Scientist: The target is a DUF4843 domain-containing protein from Bacteroidota, possibly just one domain of it.

Its sequence is: MVNKIMKYGFFFFISVLAFVACQENEISTFDNESSLFFFRDIYNNNSKGTPQLDSTSYSFFLAGSIQVDTVWLDVLLTGSPSAQDRPFRIVQSNVGEPGAAVAGTHYVAFDDPEMVKRMVMPANKVSVALPVIMTRTPQMDTEEYRLDMEILPNEYFIQGIKDRVVYVLKITGKATKPANWDSPNSYLATFGEWGQEKMRFIIDYVGYNTFDETLITDYRYYLQLKAREKLAEYEAVKGPIYEADSTRVTFPAAS

The starting minibinder, 90 residues long, is: MDFLDSLKGNARIKVRVHDENGTFELVVATKNDKSGKTYKVDIKFRKADGELFAYDFQSSSKEEVKQRIREIKQKAREKGVNTDLPGDPD

Structure prediction before any mutation:
């Protein structure tokens, strides 16, 4: 009698311990490892195996008269969304290197209290837009600054994919002749010879700034007509515009 | 948007307007073959607070393309985004 009772009691006790252990293991394996990464456009140019861009460029020259502006970088989640807001941190990884952007001078520091508030993956979201708030400086007229960014792991987010947790923002205000300006039936045919003040006028008064694209037929003619109209309007009030070499800014007539 | 008729072959156009109220970007690409012209349209706009909206569609009907671009522009304007693209009065 006693041996049977103790035998069944021991078996029952072992079964309860095994059930508790299984529940703890299931709870432990139920944790999803979450990580963050920067969005990279896979098809920025074409589908011919162009590498995903690990950087972007911002130009205050293309931005016209803007002195403070924001580049939005999309931060994406690998793993399940959470019911809670989860803070994260981004740091500059090239501090002190030649050409490095300077926190507080060229951009709002990532440890600024207002930036820290923005570094949160919101509840029930799989992405958040990170603002990089930039300030134009006179040196940007001749210099390009580089902001190398890295997402840090923390209690909410483990180390992400090595090459996806880094991103580069290049910041400049330099006037640069677009490489495709002289392409057939494009900017040269539309606007004539390139000049810094001509390009500034197109940006400021015509409102066109996507110079990495090749212009096409009837869109080219719309821009040419608008450029001539805006220049005539400007000259009636302010007089002619000149390049640094005293060449007058003009636009060709449609032909 | 009569410039849509001038898009030939595998042509592509990208235009953008950006100010303190956000960004609106339009990309139109064409495929022109024996069966006719097909327009592929990608539109992205971003509000001043960073919220992003993206639309893509394609159609062989120029009038459908124009109408859908106008509708998306209206949605963007209702959210405070400037949609006054260069060379596009609508």
């Amino acid at each position: 009698m006693v041996n049977k009772i103790m035998k069944y009691g021991f078996f029952f006790f072992i079964s309860v311990l095994a059930f508790v252990a299984c529940q703890e293991n299931e709870i432990s394996t139920f944790d999803n490892e979450s990580s963050l990464f920067f969005f990279r456009d896979i098809y920025n140019n074409n589908s011919k195996g162009t590498p995903q861009l690990d950087s972007t460029s911002y130009s205050f020259f293309l931005a016209g008269s803007i002195q403070v502006d924001t580049v939005w970088l999309d931060v994406l989640l690998t793993g399940s969304p959470s019911a809670q807001d989860r803070p994260f941190r981004i740091v500059q990884s090239n501090v002190g290197e030649p050409g490095a952007a300077v926190a507080g001078t060229h951009y709002v520091a990532f440890d600024d209290p207002e930036m820290v508030k923005r570094m949160v993956m919101p509840a029930n979201k799989v992405s958040v837009a990170l603002p990089v708030i930039m300030t134009r400086t006179p040196q940007m007229d001749t210099e390009e600054y580089r902001l190398d960014m890295e997402i840090l792991p923390n209690e909410y987010f483990i180390q992400g994919i090595k090459d996806r947790v880094v991103y580069v923002l290049k910041i400049t205000g330099k006037a640069t002749k677009p490489a495709n300006w002289d392409s057939p039936n494009s900017y040269l045919a539309t606007f004539g010879e390139w000049g810094q003040e001509k390009m500034r006028f197109i940006i400021d008064y015509v409102g066109y700034n996507t110079f990495d694209e090749t212009l096409i037929t009837d869109y080219r003619y719309y821009l040419q007509l608008k450029a001539r109209e805006k220049l005539a309007e400007y000259e009636a009030v302010k007089g002619p515009i000149y390049e640094a070499d005293s060449t007058r800014v003009t636009f060709p007539a449609a032909s | 948007m009569d410039f849509l008729d001038s898009l030939k072959g595998n042509a592509r156009i990208k235009v953008r307007v950006h100010d303190e109220n956000g960004t609106f970007e339009l990309v139109v690409a064409t495929k022109n073959d024996k069966s006719g012209k097909t327009y592929k349209v990608d539109i992205k706009f971003r509000k001043a607070d960073g919220e992003l909206f993206a639309y893509d569609f394609q159609s062989s009907s120029k009038e459908e393309v124009k109408q859908r671009i106008r509708e998306i522009k209206q949605k963007a304007r209702e959210k405070g985004v400037n949609t006054d693209l260069p060379g596009d009065p609508d």

Where does it sit?

Colleague: Against target residues G207 to Y219, an acidic and aromatic stretch, and the strand residues D69, W72 and D74. All structures and outcomes here are computed, not measured.

Scientist: One mutant combines R12T and A48M. Binder R12, in strand 1, forms a salt bridge with target E213, while loop residue A48 grazes target W72. What happens?

Colleague: Computed binding goes down sharply, with no reliable pose. Threonine cannot keep the salt bridge, but either substitution could be responsible. The starting design remains the running best.

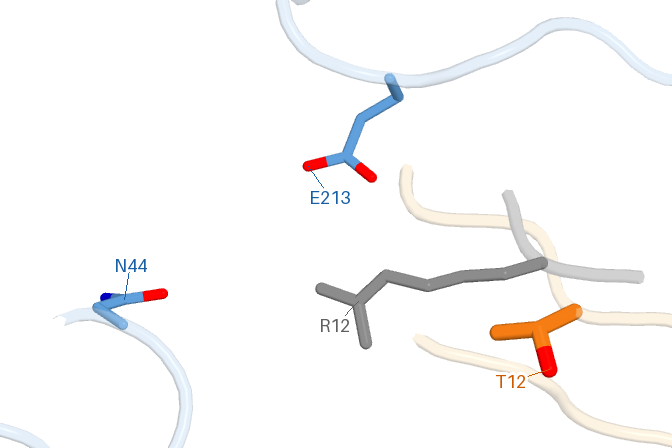
R12T near target N44 and E213, with the old side chain gray, the new one orange and target residues blue. These views use one predicted model apiece and draw its polar contacts as dashes; only those that persist from model to model count as bonds in the text.

Scientist: What about V15L? That strand 1 valine rests against target Y219.

Colleague: It is predicted to strengthen binding and becomes the running best. Leucine touches both target Y208 and Y219, so its extra length probably fills the space between them better. Binder S6 also gains contact with target Y219, and binder K8 a salt bridge to target D218.

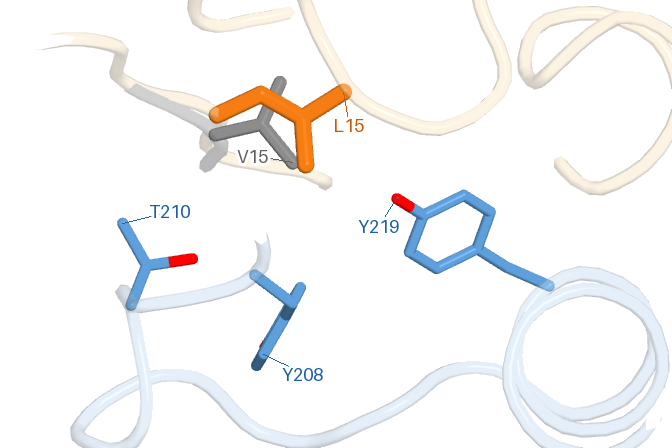
V15L beside target Y208, T210 and Y219.

Scientist: Binder G50, in strand 4, brushes target W72 and A129. How does G50D fare?

Colleague: It is predicted to impair binding severely, and the binder cannot be placed with confidence. Aspartate may crowd the tryptophan or bury a charge.

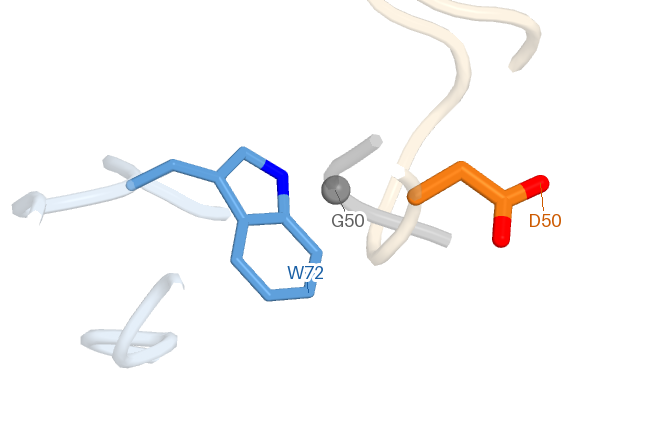
G50D overlaid on the earlier pose, with target W72.

Scientist: And I13F, where the strand 1 isoleucine lies against target Y219?

Colleague: Computed binding goes down. Phenylalanine hardly reaches that tyrosine, and contacts from binder S6, K8 and G87 disappear. The rigid ring probably fits poorly.

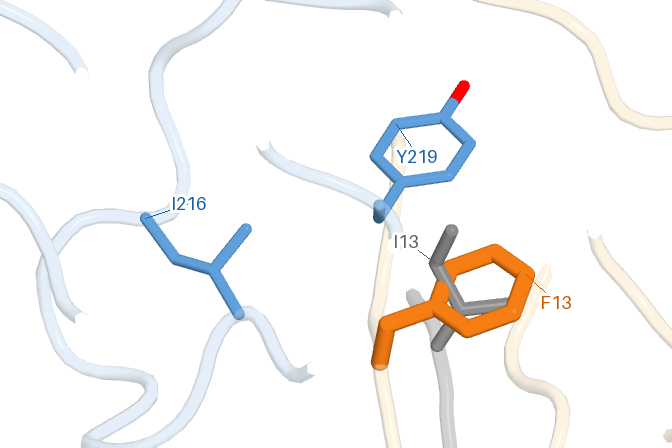
I13F with target I216 and Y219.

Scientist: L7T changes a binder loop leucine that leans on target I216. What follows?

Colleague: Binding is predicted to weaken. Threonine only skims target D218, and although binder S6 gains a hydrogen bond to that residue's backbone, binder K8 loses its salt bridge. Leucine's nonpolar bulk may help seat the loop.

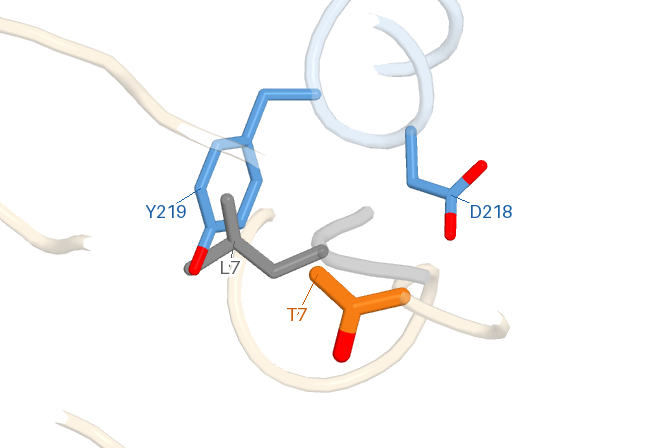
L7T near target D218 and Y219, with the old binder overlaid on the new pose.

Scientist: Binder L15 contacts target Y208 and Y219. What does L15T do?

Colleague: Computed binding falls steeply. Threonine keeps only a faint touch on target Y219, and binder F3, S6 and K8 lose contacts. Shorter than leucine and more polar than valine, it probably suits this aromatic surface least.

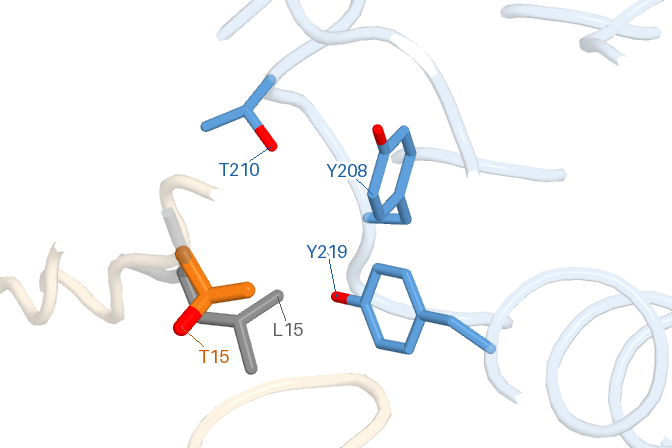
L15T beside target Y208, T210 and Y219.

Scientist: How about K8M, at the binder loop lysine paired with target D218?

Colleague: That is predicted to weaken binding. Methionine finds no lasting contact, and binder S6 leaves target Y219. A long side chain apparently isn't enough without the positive charge.

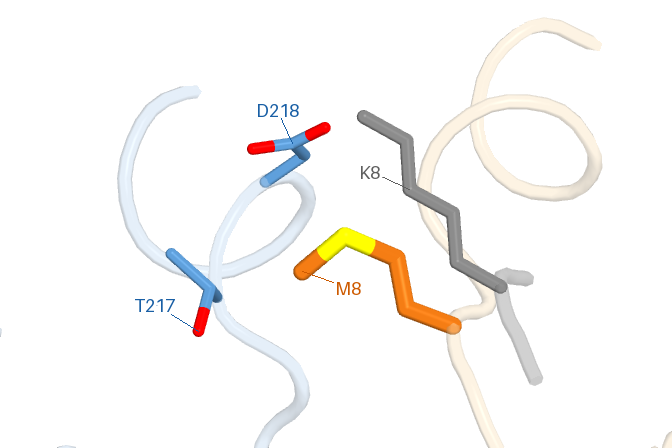
K8M with target T217 and D218.

Scientist: Binder H18, in strand 1, touches and hydrogen-bonds to target D69. What comes of H18Y?

Colleague: A large drop in computed binding, leaving no dependable pose. Tyrosine can donate a hydrogen bond too, but may be too long to make this one.

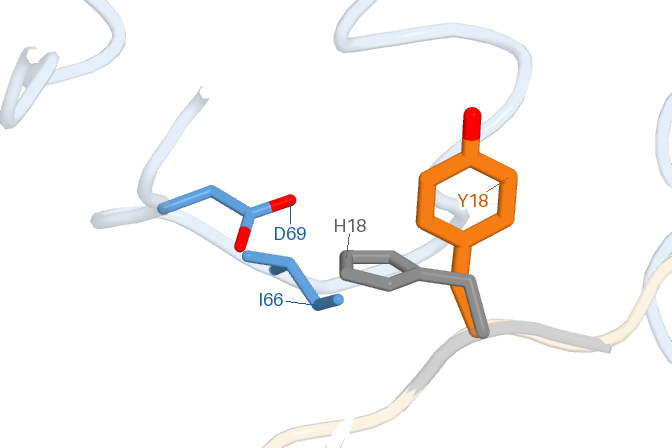
H18Y overlaid on the earlier pose, with target I66 and D69.

Scientist: In strand 3, binder R46 lies against target W72 and forms a salt bridge with target D74. What about R46D?

Colleague: It is predicted to weaken binding greatly, and no trustworthy pose emerges. Aspartate would face a like charge and probably cover less of the tryptophan.

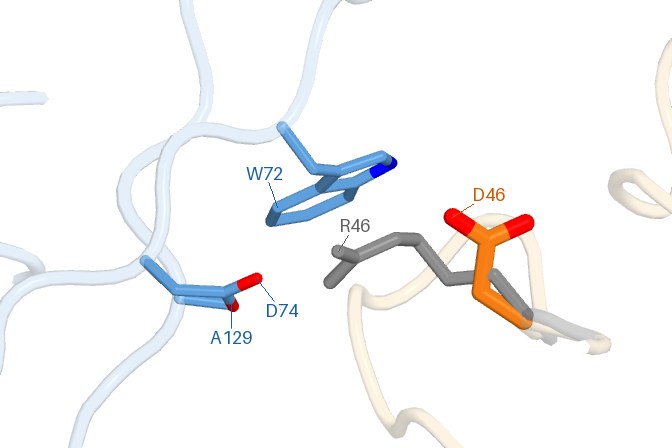
R46D overlaid on the earlier pose, with target W72, D74 and A129.

Scientist: Binder loop residue P86 touches target G207, and its backbone hydrogen-bonds to target Y219. How does P86S compare?

Colleague: Computed binding goes down. Serine still touches target G207 and makes hydrogen bonds to target K226 and the backbone of target V206. These perhaps cannot replace proline's rigidity or the bond to the tyrosine.

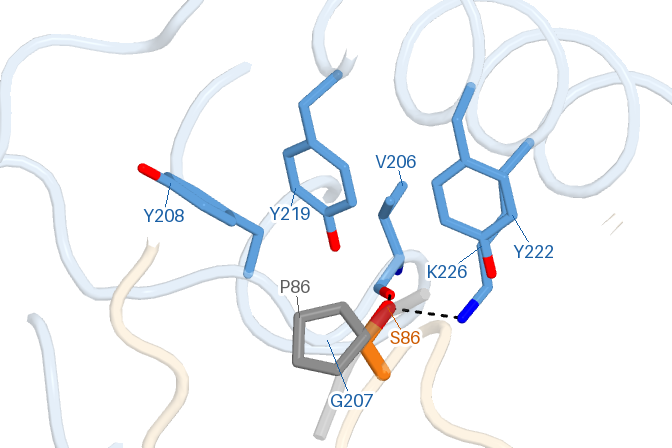
P86S among target V206, G207, Y208, Y219, Y222 and K226.

Scientist: And R46H, at the arginine that meets target W72 and D74?

Colleague: This mutant is predicted to impair binding heavily, and its placement is uncertain. Histidine is shorter and mostly neutral. Together with aspartate, it suggests this position needs reach, positive charge or both.

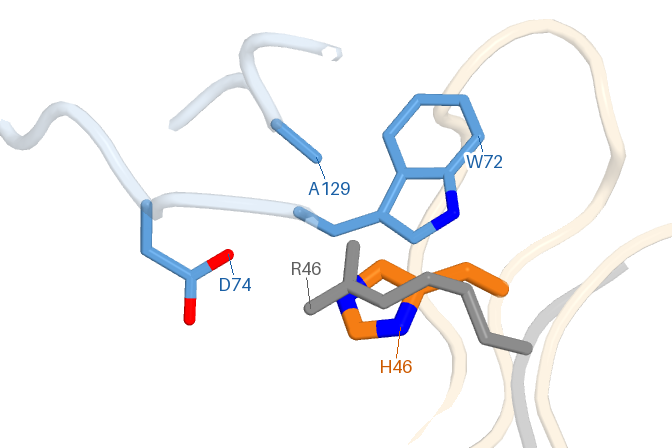
R46H with target W72, D74 and A129.

Scientist: The backbone of binder G87, in a loop, hydrogen-bonds to target Y222. What is the effect of G87D?

Colleague: Predicted binding weakens. The pose shifts, and aspartate only glances off that tyrosine. Glycine's flexibility may be what permits the bond.

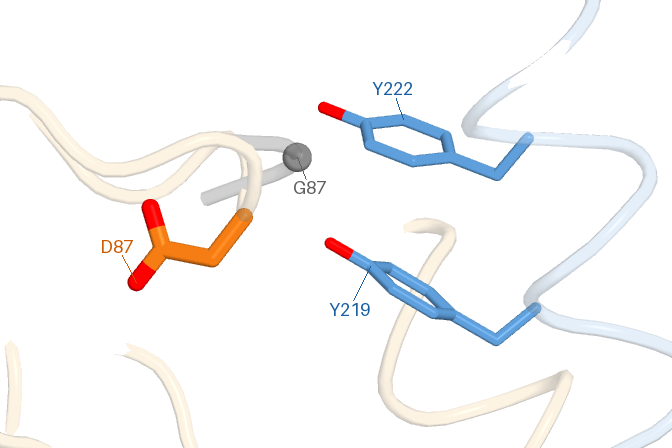
G87D near target Y219 and Y222.

Scientist: The binder's M1, in a loop, lightly touches target D218 and Y222. What about M1L?

Colleague: It is predicted to impair binding. Leucine holds no consistent contact, and binder S6 loses target Y219. Such faint original contacts don't fully explain the result.

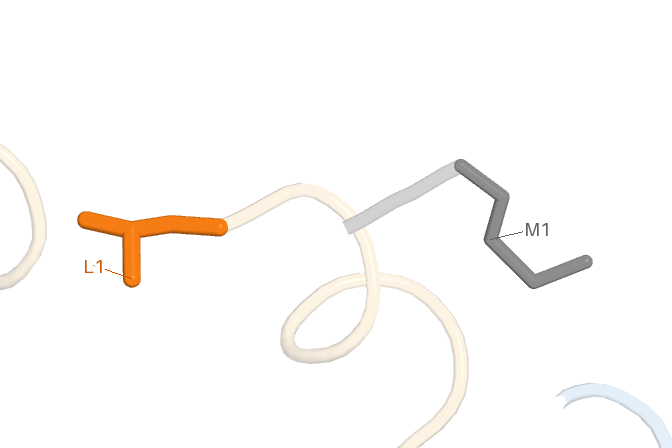
Binder M1L, with the old binder overlaid on the new pose.

Scientist: Another mutant pairs I13L with L26I. Binder I13 rests on target Y219, while L26, in strand 2, has no regular target contact. How does it fare?

Colleague: Computed binding goes up, making this the running best. Binder L13 still contacts target Y219, binder I26 still has no steady partner, and binder K14 gains a salt bridge to target D212. Subtle repacking may reposition strand 1, but neither substitution can be credited alone.

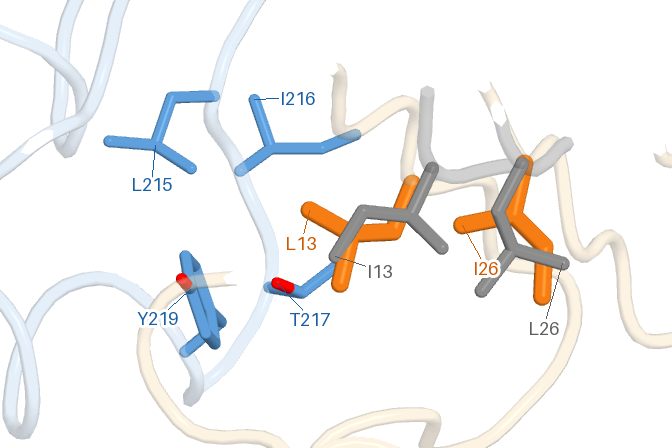
I13L and L26I, with target L215, I216, T217 and Y219.

Scientist: Which design is best overall?

Colleague: The one carrying I13L, V15L and L26I. Its computed binding is far above the starting design's, and its interface is predicted with confidence.

Its sequence is: MDFLDSLKGNARLKLRVHDENGTFEIVVATKNDKSGKTYKVDIKFRKADGELFAYDFQSSSKEEVKQRIREIKQKAREKGVNTDLPGDPD

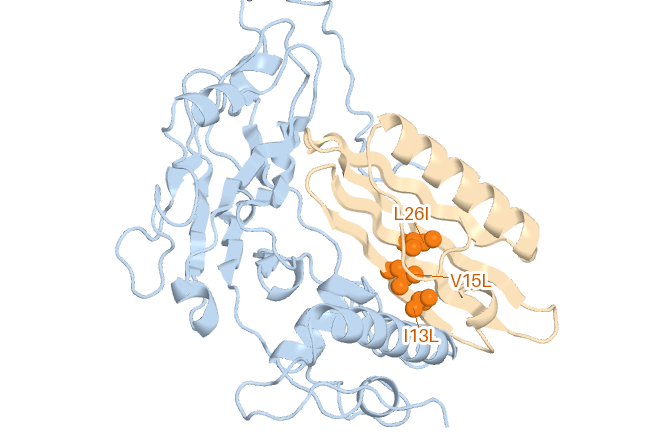
The final complex, target pale blue and binder pale orange, with side chains that differ from the start as orange spheres.

Scientist: So what does this target want from a binder?

Colleague: The predictions favor aliphatic side chains against its tyrosines: leucine at binder position 15 for target Y208 and Y219, and leucine or isoleucine at 13. Its acidic residues call for positive or hydrogen-bonding partners: binder K8 for target D218, H18 for D69, and R46 for D74 and nearby W72. Binder R12 and K14 also form salt bridges, though neither is changed alone.

They also favor keeping binder M1, L7, P86 and G87 in the loops, and glycine at 50. On the binder, they argue against threonine at 7 or 15, larger rings at 13 or 18, aspartate at 46, 50 or 87, and giving up the positive charge at 8 or 46.